The target is the YjcQ protein from Lysinibacillus, possibly a single domain of it.

Target sequence: MNKETIEKRKDLRMHLLIHLYEHYFKNKDKARYLRMKTEDIIADSETELAYKYLVDKGFVKNQSTSSITTLIITVDGIDFLESHILN

Starting nanobody, numbered sequentially along the chain: QVQLVESGGGLVQAGDSLRLSCAASGRTSILDAMAWFRQAPGKEREFVAAINTNDGSTYYADSVRGRFTISKDNAKNTVNLRMNSLKSEDTAIYYCAAARFFSRALISDPSFYDYWGQGTQVTVSS

Folding the sequences together gives this model.
């Protein structure tokens, strides 16, 4: 019961971090921040908790207003992902 | 592994209806979201519609709300897009996409989706 939920939450955190990594390197000529409606994050508690975990870990920076949330991967987040690729 | 194959595209007149299908095969049980995106020449890929495969909730771009309907046929493992009242601005290549996670905040972001079909052309002549 709890093991499958734990694994899915771990996988979601990694998926979101990878998504921010790809966003950061894909959009060289545009803002590297990911912008989202704050209401859509708040309405989805699993996504909200996953981003909060990544921010608390130091892998993601966020800036939220009542309407807009911006997210960017940090150097620590980049280093973490790249070290996992290299094993 | 998940494979997505679109079908149903073609040439139609403005005001007509058309139905696109996306057949999913492989490890489809891992998919939490399926969606349609479209890309007109010279434009970026844009969100059209999505469905949460677990609870069936649907989401639409404002430009297609009320005209397009996304649905899932669980028996055939197929997601359909019924397009009514077609306009010339609906002309595009339509892509089926799928993701391992549902996220309300990212449902319209094409980079969130893990799997993509090759696309099917829809052309609406006036």
């Amino acid at each position: 019961m709890n093991k499958e939920t734990i694994e899915k939450r771990k996988d979601l955190r990694m998926h979101l971090l990878i998504h921010l990594y790809e966003h950061y390197f894909k959009n060289k000529d545009k803002a590297r921040y990911l912008r989202m409606k704050t209401e859509d994050i708040i309405a989805d508690s699993e996504t909200e908790l996953a981003y909060k975990y990544l921010v608390d870990k130091g892998f993601v920076k966020n800036q939220s207003t009542s309407s807009i949330t911006t997210l960017i991967i940090t150097v620590d987040g980049i280093d973490f992902l790249e070290s996992h690729i290299l094993n | 592994q998940v494979q997505l194959v679109e079908s149903g595209g073609g040439l139609v007149q403005a005001g007509d209806s058309l139905r696109l299908s996306c057949a999913a095969s492989g490890r489809t049980s891992i998919l939490d979201a399926m969606a349609w995106f479209r890309q007109a020449p010279g434009k970026e890929r844009e969100f059209v519609a999505a469905i949460n495969t677990n609870d069936g909730s649907t989401y639409y771009a404002d430009s297609v709300r009320g005209r397009f309907t996304i649905s899932k046929d669980n028996a055939k493992n197929t997601v359909n897009l019924r397009m009514n009242s077609l306009k010339s601005e609906d002309t595009a290549i339509y892509y089926c996409a799928a993701a391992r996670f549902f996220s309300r905040a990212l449902i319209s972001d094409p980079s969130f989706y893990d799997y993509w079909g090759q696309g099917t052309q829809v052309t609406v002549s006036s």

All structures and binding outcomes here are computational predictions, and none was measured in an assay.

The first step changed the binder's Ser111 to Gly. This CDR3 serine had formed a hydrogen bond with His19, on a target helix. The predicted effect on binding was favorable, and the mutant became the current lead. Gly111 only grazed His19, so the serine's bond was apparently worth little, perhaps because it did not repay the cost of taking both polar groups out of water.

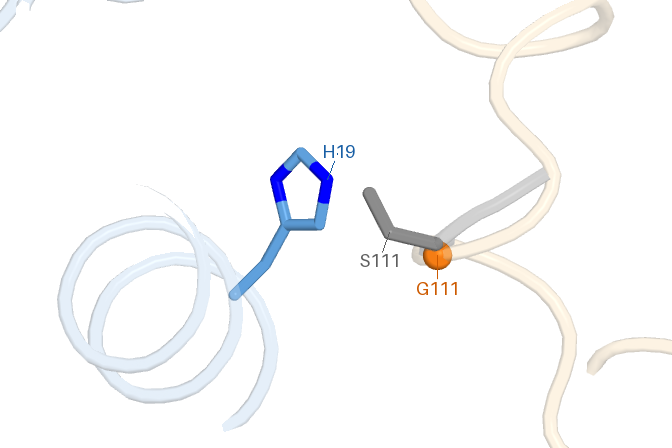
Ser111 to Gly beside target His19, with the old side chain gray, the new residue orange and the target blue. Only one of the repeated predictions is pictured each time, with dashes for its possible hydrogen bonds; some don't hold up in repeat predictions, and the text doesn't count them.

Consider next Leu106 to Met, at a CDR3 position that had packed against target His19 and Met36. Modelled binding worsened greatly. Methionine reached Leu16 and kept His19 but lost Met36, while the binder's Arg104 lost its backbone hydrogen bond to target Asp44. A flexible, unbranched chain probably filled this space less well than leucine.

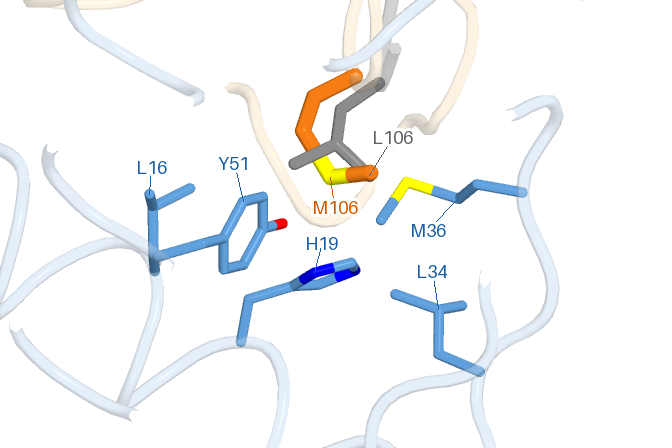
Leu106 to Met among target Leu16, His19, Leu34, Met36 and Tyr51.

Step three combined Gly111 to Ser with Asp114 to Val, both in CDR3. The old residues had lightly brushed target His19 and His15, respectively. The prediction flagged a large loss of affinity. Ser111 regained its hydrogen bond, Val114 stayed at the fringe of His15, and the binder's Arg100 gained a salt bridge to target Asp11. Undoing the first mutation probably accounted for some of the loss, but valine was not tested alone.

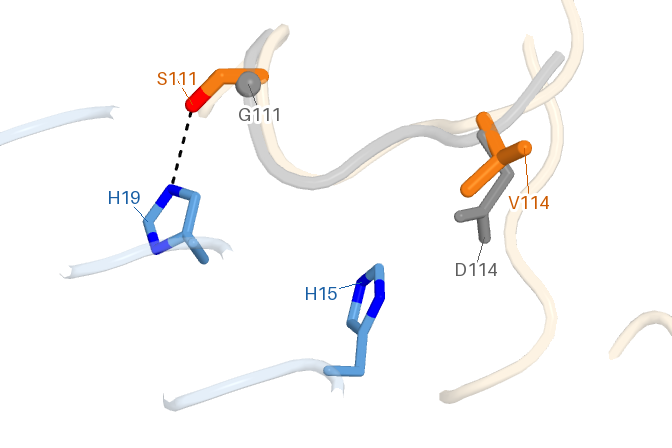
Gly111 to Ser and Asp114 to Val, with target His15 and His19.

In step four the mutation was Phe101 to Trp. This CDR3 ring had rested on Lys8, Asp11, Leu12 and His15, along one face of a target helix. Carrying tryptophan, the binder formed a weaker predicted interaction than the current lead. Trp101 kept those contacts and added a hydrogen bond to the Lys8 backbone, and the Arg100 bridge to Asp11 appeared again. However, Leu106 came off target His19 and Arg104 lost its bond to Asp44, suggesting that the larger ring displaced the rest of the loop.

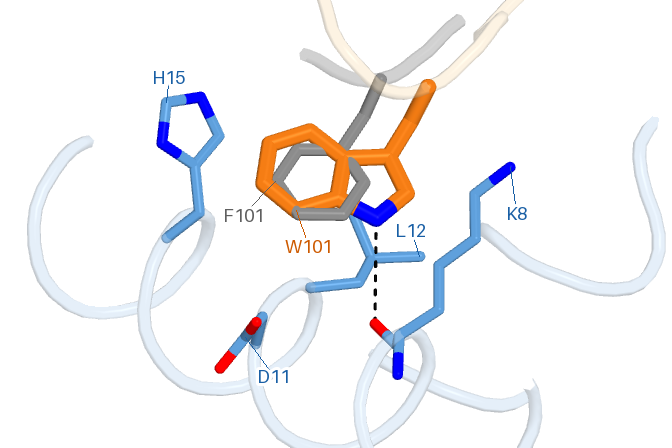
Phe101 to Trp against target Lys8, Asp11, Leu12 and His15.

Step five paired Ser103 to Ala with Asp109 to Gly. These CDR3 residues had made hydrogen bonds to target Thr47 and His19, respectively. The computed effect was strongly unfavorable. No reliable binding arrangement emerged, so there were no new contacts to interpret. Removing two polar anchors may have unsettled the loop, though neither mutation could be singled out.

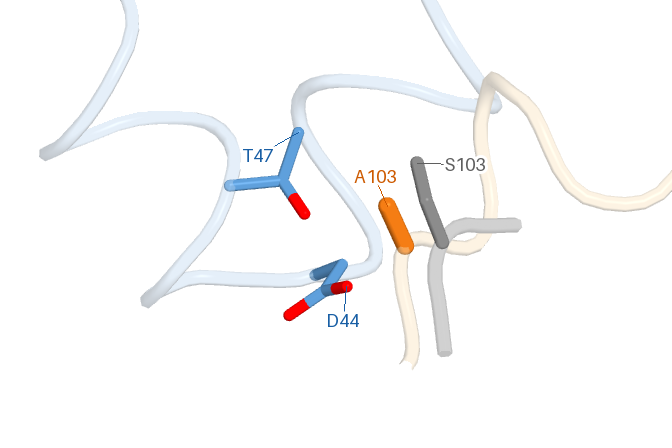
Ser103 to Ala, with target Asp44 and Thr47.

Step six tried Asp114 to Asn, where the aspartate had only skimmed target His15. This left predicted binding about the same, and the current lead stayed. Asn114 was equally peripheral, although Arg100 now packed against target Asp11 and formed a salt bridge with it. At this side-chain length, the negative charge seemed to matter little.

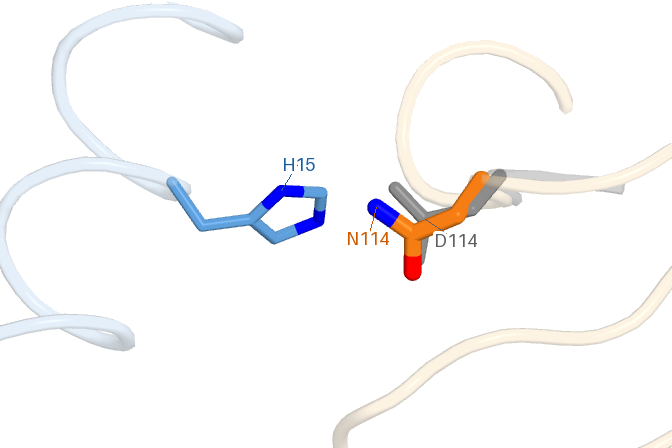
Asp114 to Asn near target His15.

Step seven changed Leu106 to Val, again at the residue lying against target His19 and Met36. The model signalled a steep drop in affinity. Valine kept only His19, which the binder's Asp109 now also packed against. One carbon shorter than leucine, it probably could not reach across to Met36 on the target's strand.

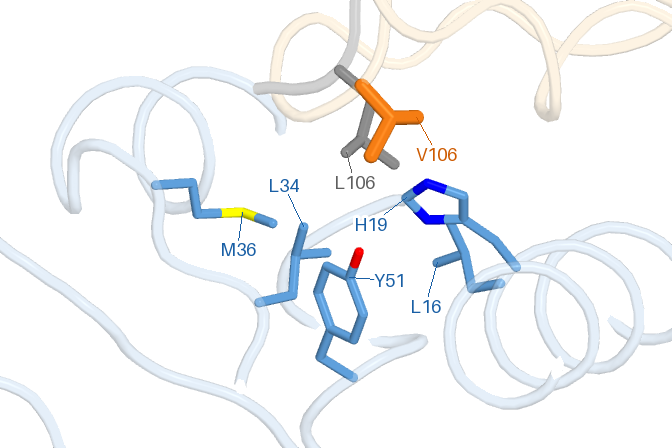
Leu106 to Val among target Leu16, His19, Leu34, Met36 and Tyr51.

Step eight introduced Phe112 to Arg in CDR3. The phenylalanine had packed on target His15 and shared a backbone hydrogen bond with it. With arginine, the modelled interaction was far weaker than that of the current lead. Arg112 hardly met His15, and the whole binder shifted. Its Ala105 left target Asp40 and Ile41 for Tyr51, Leu106 lost Met36 and picked up His15, and Arg104 gained a salt bridge to Glu39. The phenyl ring had probably helped seat the loop in a way that a flexible, charged chain could not.

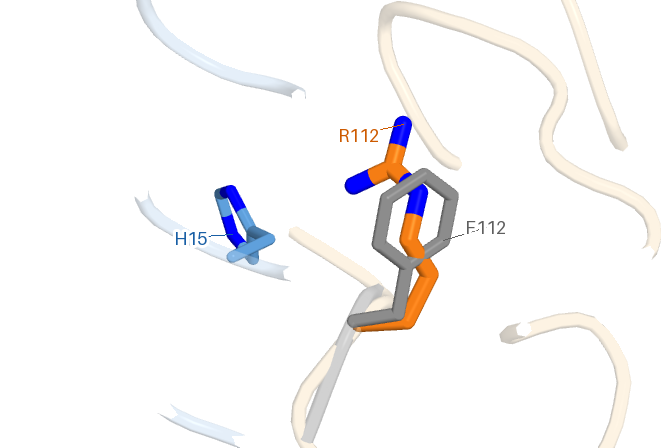
Phe112 to Arg near target His15, with the old binder laid onto the new pose.

In step nine the mutation was Asp114 to Glu, at the position just brushing target His15. The predicted effect was favorable, and this design became the current lead, keeping Gly111. Glu114 packed against His15, and Arg100 bridged to target Asp11. That bridge had also appeared with Val114 and Asn114 without an overall gain, so the likelier explanation was the reach provided by glutamate's extra methylene.

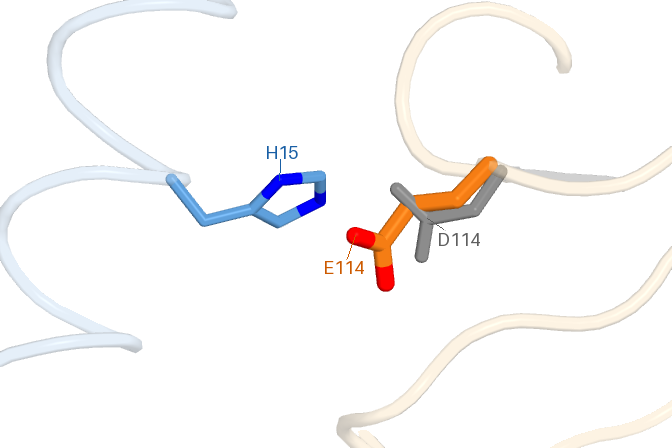
Asp114 to Glu beside target His15.

Now consider Ser103 to Thr, at the serine hydrogen-bonded to target Thr47. Computed binding hardly changed, and the mutation was not kept. Threonine preserved the bond and added packing on Thr47, but the binder's Ala105 lost contact with target Ile41. The gain and the loss may have cancelled.

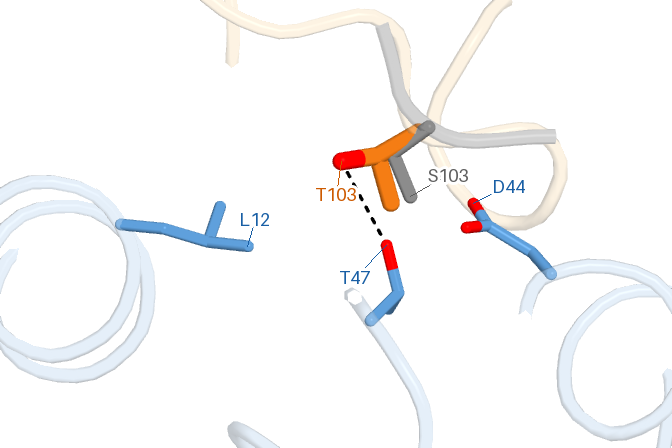
Ser103 to Thr, with target Leu12, Asp44 and Thr47.

Step eleven joined Asp32 to Tyr with Gly111 to Thr. Asp32, in CDR1, had formed a salt bridge with target Lys8, while Gly111 had grazed His19. The pair was flagged for a large predicted loss of affinity. Tyr32 packed on Lys8 and hydrogen-bonded to it, and Thr111 bonded to His19. Elsewhere, Ser103 and Arg104 lost their bonds to target Thr47 and Asp44. Giving up the charge pair and restoring a hydroxyl at 111 were both plausible causes, and this step could not separate them.

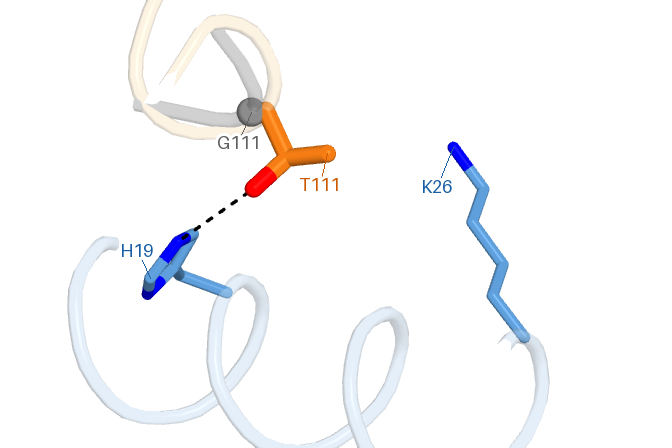
Gly111 to Thr, with target His19 and Lys26.

Step twelve made two mutations, Leu106 to Tyr and Phe112 to Leu. The leucine had lain against target His19 and Met36, and the phenylalanine against His15. Carrying both, the binder was expected to bind much more weakly than the current lead. Tyr106 packed on His15, Leu16 and His19 and hydrogen-bonded to His19 and Tyr51, but missed Met36. Leu112 scarcely touched His15.

The binder gained contacts at target Lys8 and Asp44, while its Ala105, Asp109 and Glu114 lost their holds on Ile41, His19 and His15, respectively. The new contacts apparently did not compensate for this rearrangement, which could have come from either mutation.

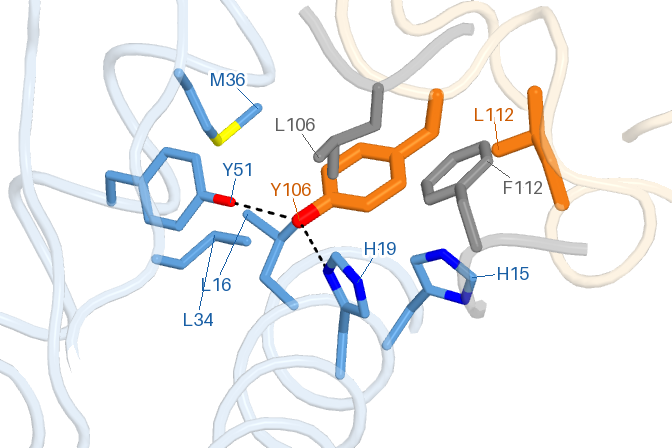
Leu106 to Tyr and Phe112 to Leu, with target His15, Leu16, His19, Leu34, Met36 and Tyr51.

Step thirteen changed Ile30 to Ser, at a CDR1 position with no lasting target contact. The predicted effect was neutral, and the current lead was retained. Serine made no steady contact either, so this side chain probably contributed little to the interface.

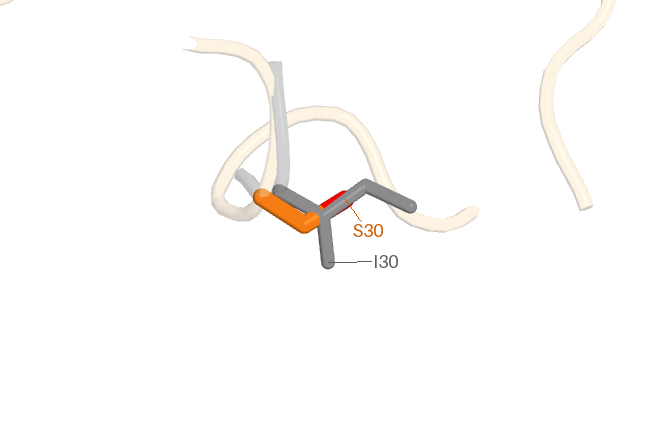
Ile30 to Ser, with no target residue close enough to be drawn.

Step fourteen tried Gly111 to Asp, at the glycine skirting target His19. Modelled binding stayed much as it was, so glycine remained. Asp111 formed a salt bridge with target Lys26, perhaps too exposed to water to add much. The position could therefore accept a side chain, which suggested that glycine's earlier advantage over serine was not simply a matter of size.

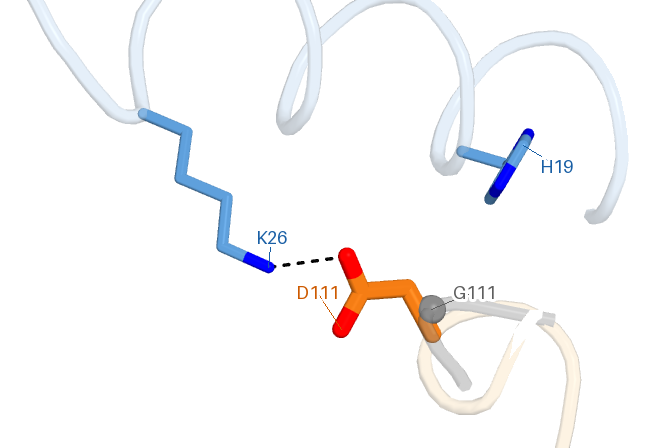
Gly111 to Asp, with target His19 and Lys26.

In step fifteen the mutation was Leu106 to Phe, once more at the contact with target His19 and Met36. The prediction warned of a large loss of affinity. Phenylalanine kept both partners and added Leu16, Leu34 and Tyr51, while the binder's Phe112 also reached Leu16. These contacts did not explain the result. The rigid ring may have crowded a site shaped for leucine, a reminder that touching more residues need not mean fitting better.

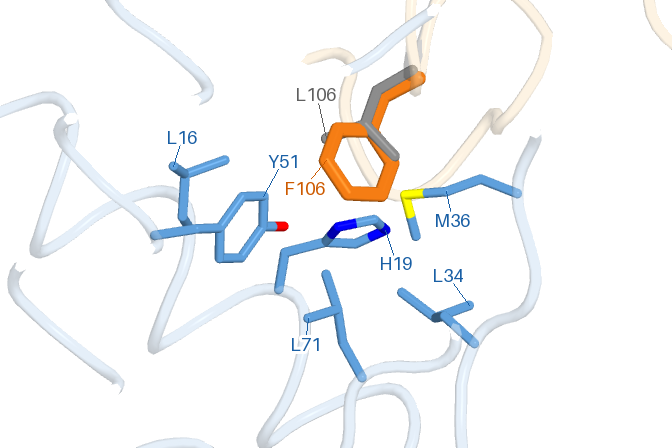
Leu106 to Phe among target Leu16, His19, Leu34, Met36, Tyr51 and Leu71.

Step sixteen changed Phe112 to Tyr, at the residue holding target His15 through packing and a backbone hydrogen bond. With tyrosine, the computed interaction fell far below that of the current lead. Both His15 contacts survived, and only the Arg104 bond to target Asp44 disappeared, which seemed too little to explain the drop. Possibly the added hydroxyl was poorly accommodated near the target's nonpolar Leu12 and Leu16.

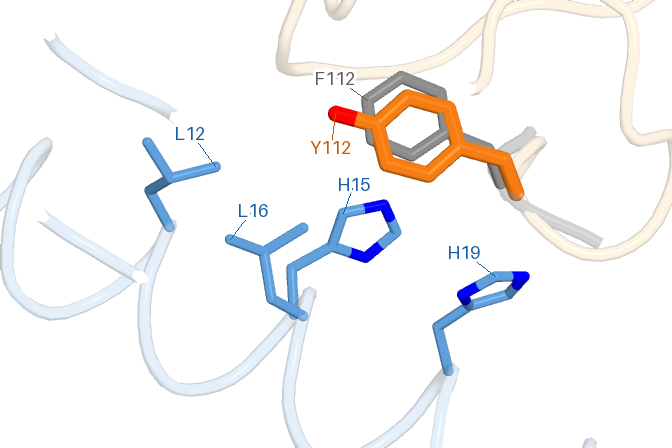
Phe112 to Tyr, with target Leu12, His15, Leu16 and His19.

Step seventeen combined Ala33 to Leu with Ser103 to Thr. Ala33, in CDR1, had no steady target contact, and Ser103 had hydrogen-bonded to target Thr47. The predicted effect was favorable, and the double mutant became the current lead. Leu33 made no steady contact either, and Thr103 only brushed Asp44 and Thr47. The binder's Phe112 gained packing on target Leu16, while Arg104 lost its bond to Asp44.

Because Thr103 alone had been neutral, the gain pointed to Leu33, either by itself or in concert with threonine. It may have supported CDR3 from within the nanobody, though the contacts did not establish this.

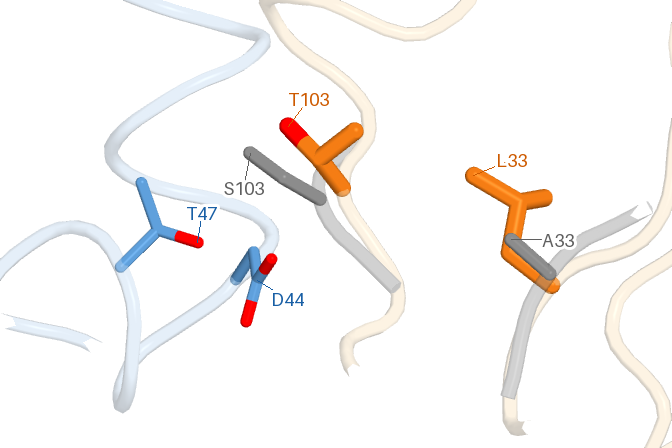
Ser103 to Thr and Ala33 to Leu, with target Asp44 and Thr47.

That design was the best overall. It carried Ala33 to Leu, Ser103 to Thr, Ser111 to Gly and Asp114 to Glu, and its predicted binding was far better than that of the starting nanobody, with a confidently modelled interface.

Final sequence: QVQLVESGGGLVQAGDSLRLSCAASGRTSILDLMAWFRQAPGKEREFVAAINTNDGSTYYADSVRGRFTISKDNAKNTVNLRMNSLKSEDTAIYYCAAARFFTRALISDPGFYEYWGQGTQVTVSS

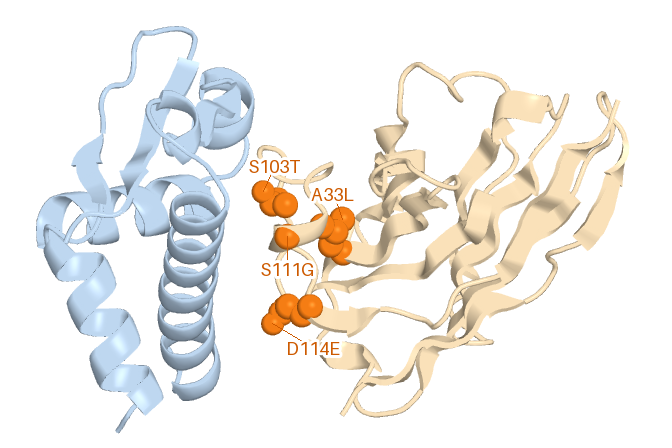
The final complex, with the target pale blue, the binder pale orange and the side chains that differ from the start as orange spheres.

For this target, the predictions favored a CDR3 with closely fitted nonpolar side chains: Phe101 along target Lys8, Asp11, Leu12 and His15, Leu106 between His19 and Met36, and Phe112 on His15 and Leu16. Every replacement tried at these three positions belonged to a design with weaker predicted binding, even when it was conservative or added contacts.

Around that core, the best design paired the binder's Asp32 with target Lys8, Arg100 with Asp11 and Arg104 with Asp40. Its Ala105 lay against Asp40 and Ile41, and Asp109 hydrogen-bonded to His19. None of these binder residues was varied alone, so their individual worth remained uncertain.

At the edges, the predictions favored a glutamate at 114 long enough to reach target His15, glycine or aspartate at 111, and leucine at 33 together with threonine at 103. They argued against a hydroxyl at 111 bonding to His19, against stripping the polar groups from 103 and 109 together, and above all against changing the size, shape or polarity of the three core side chains.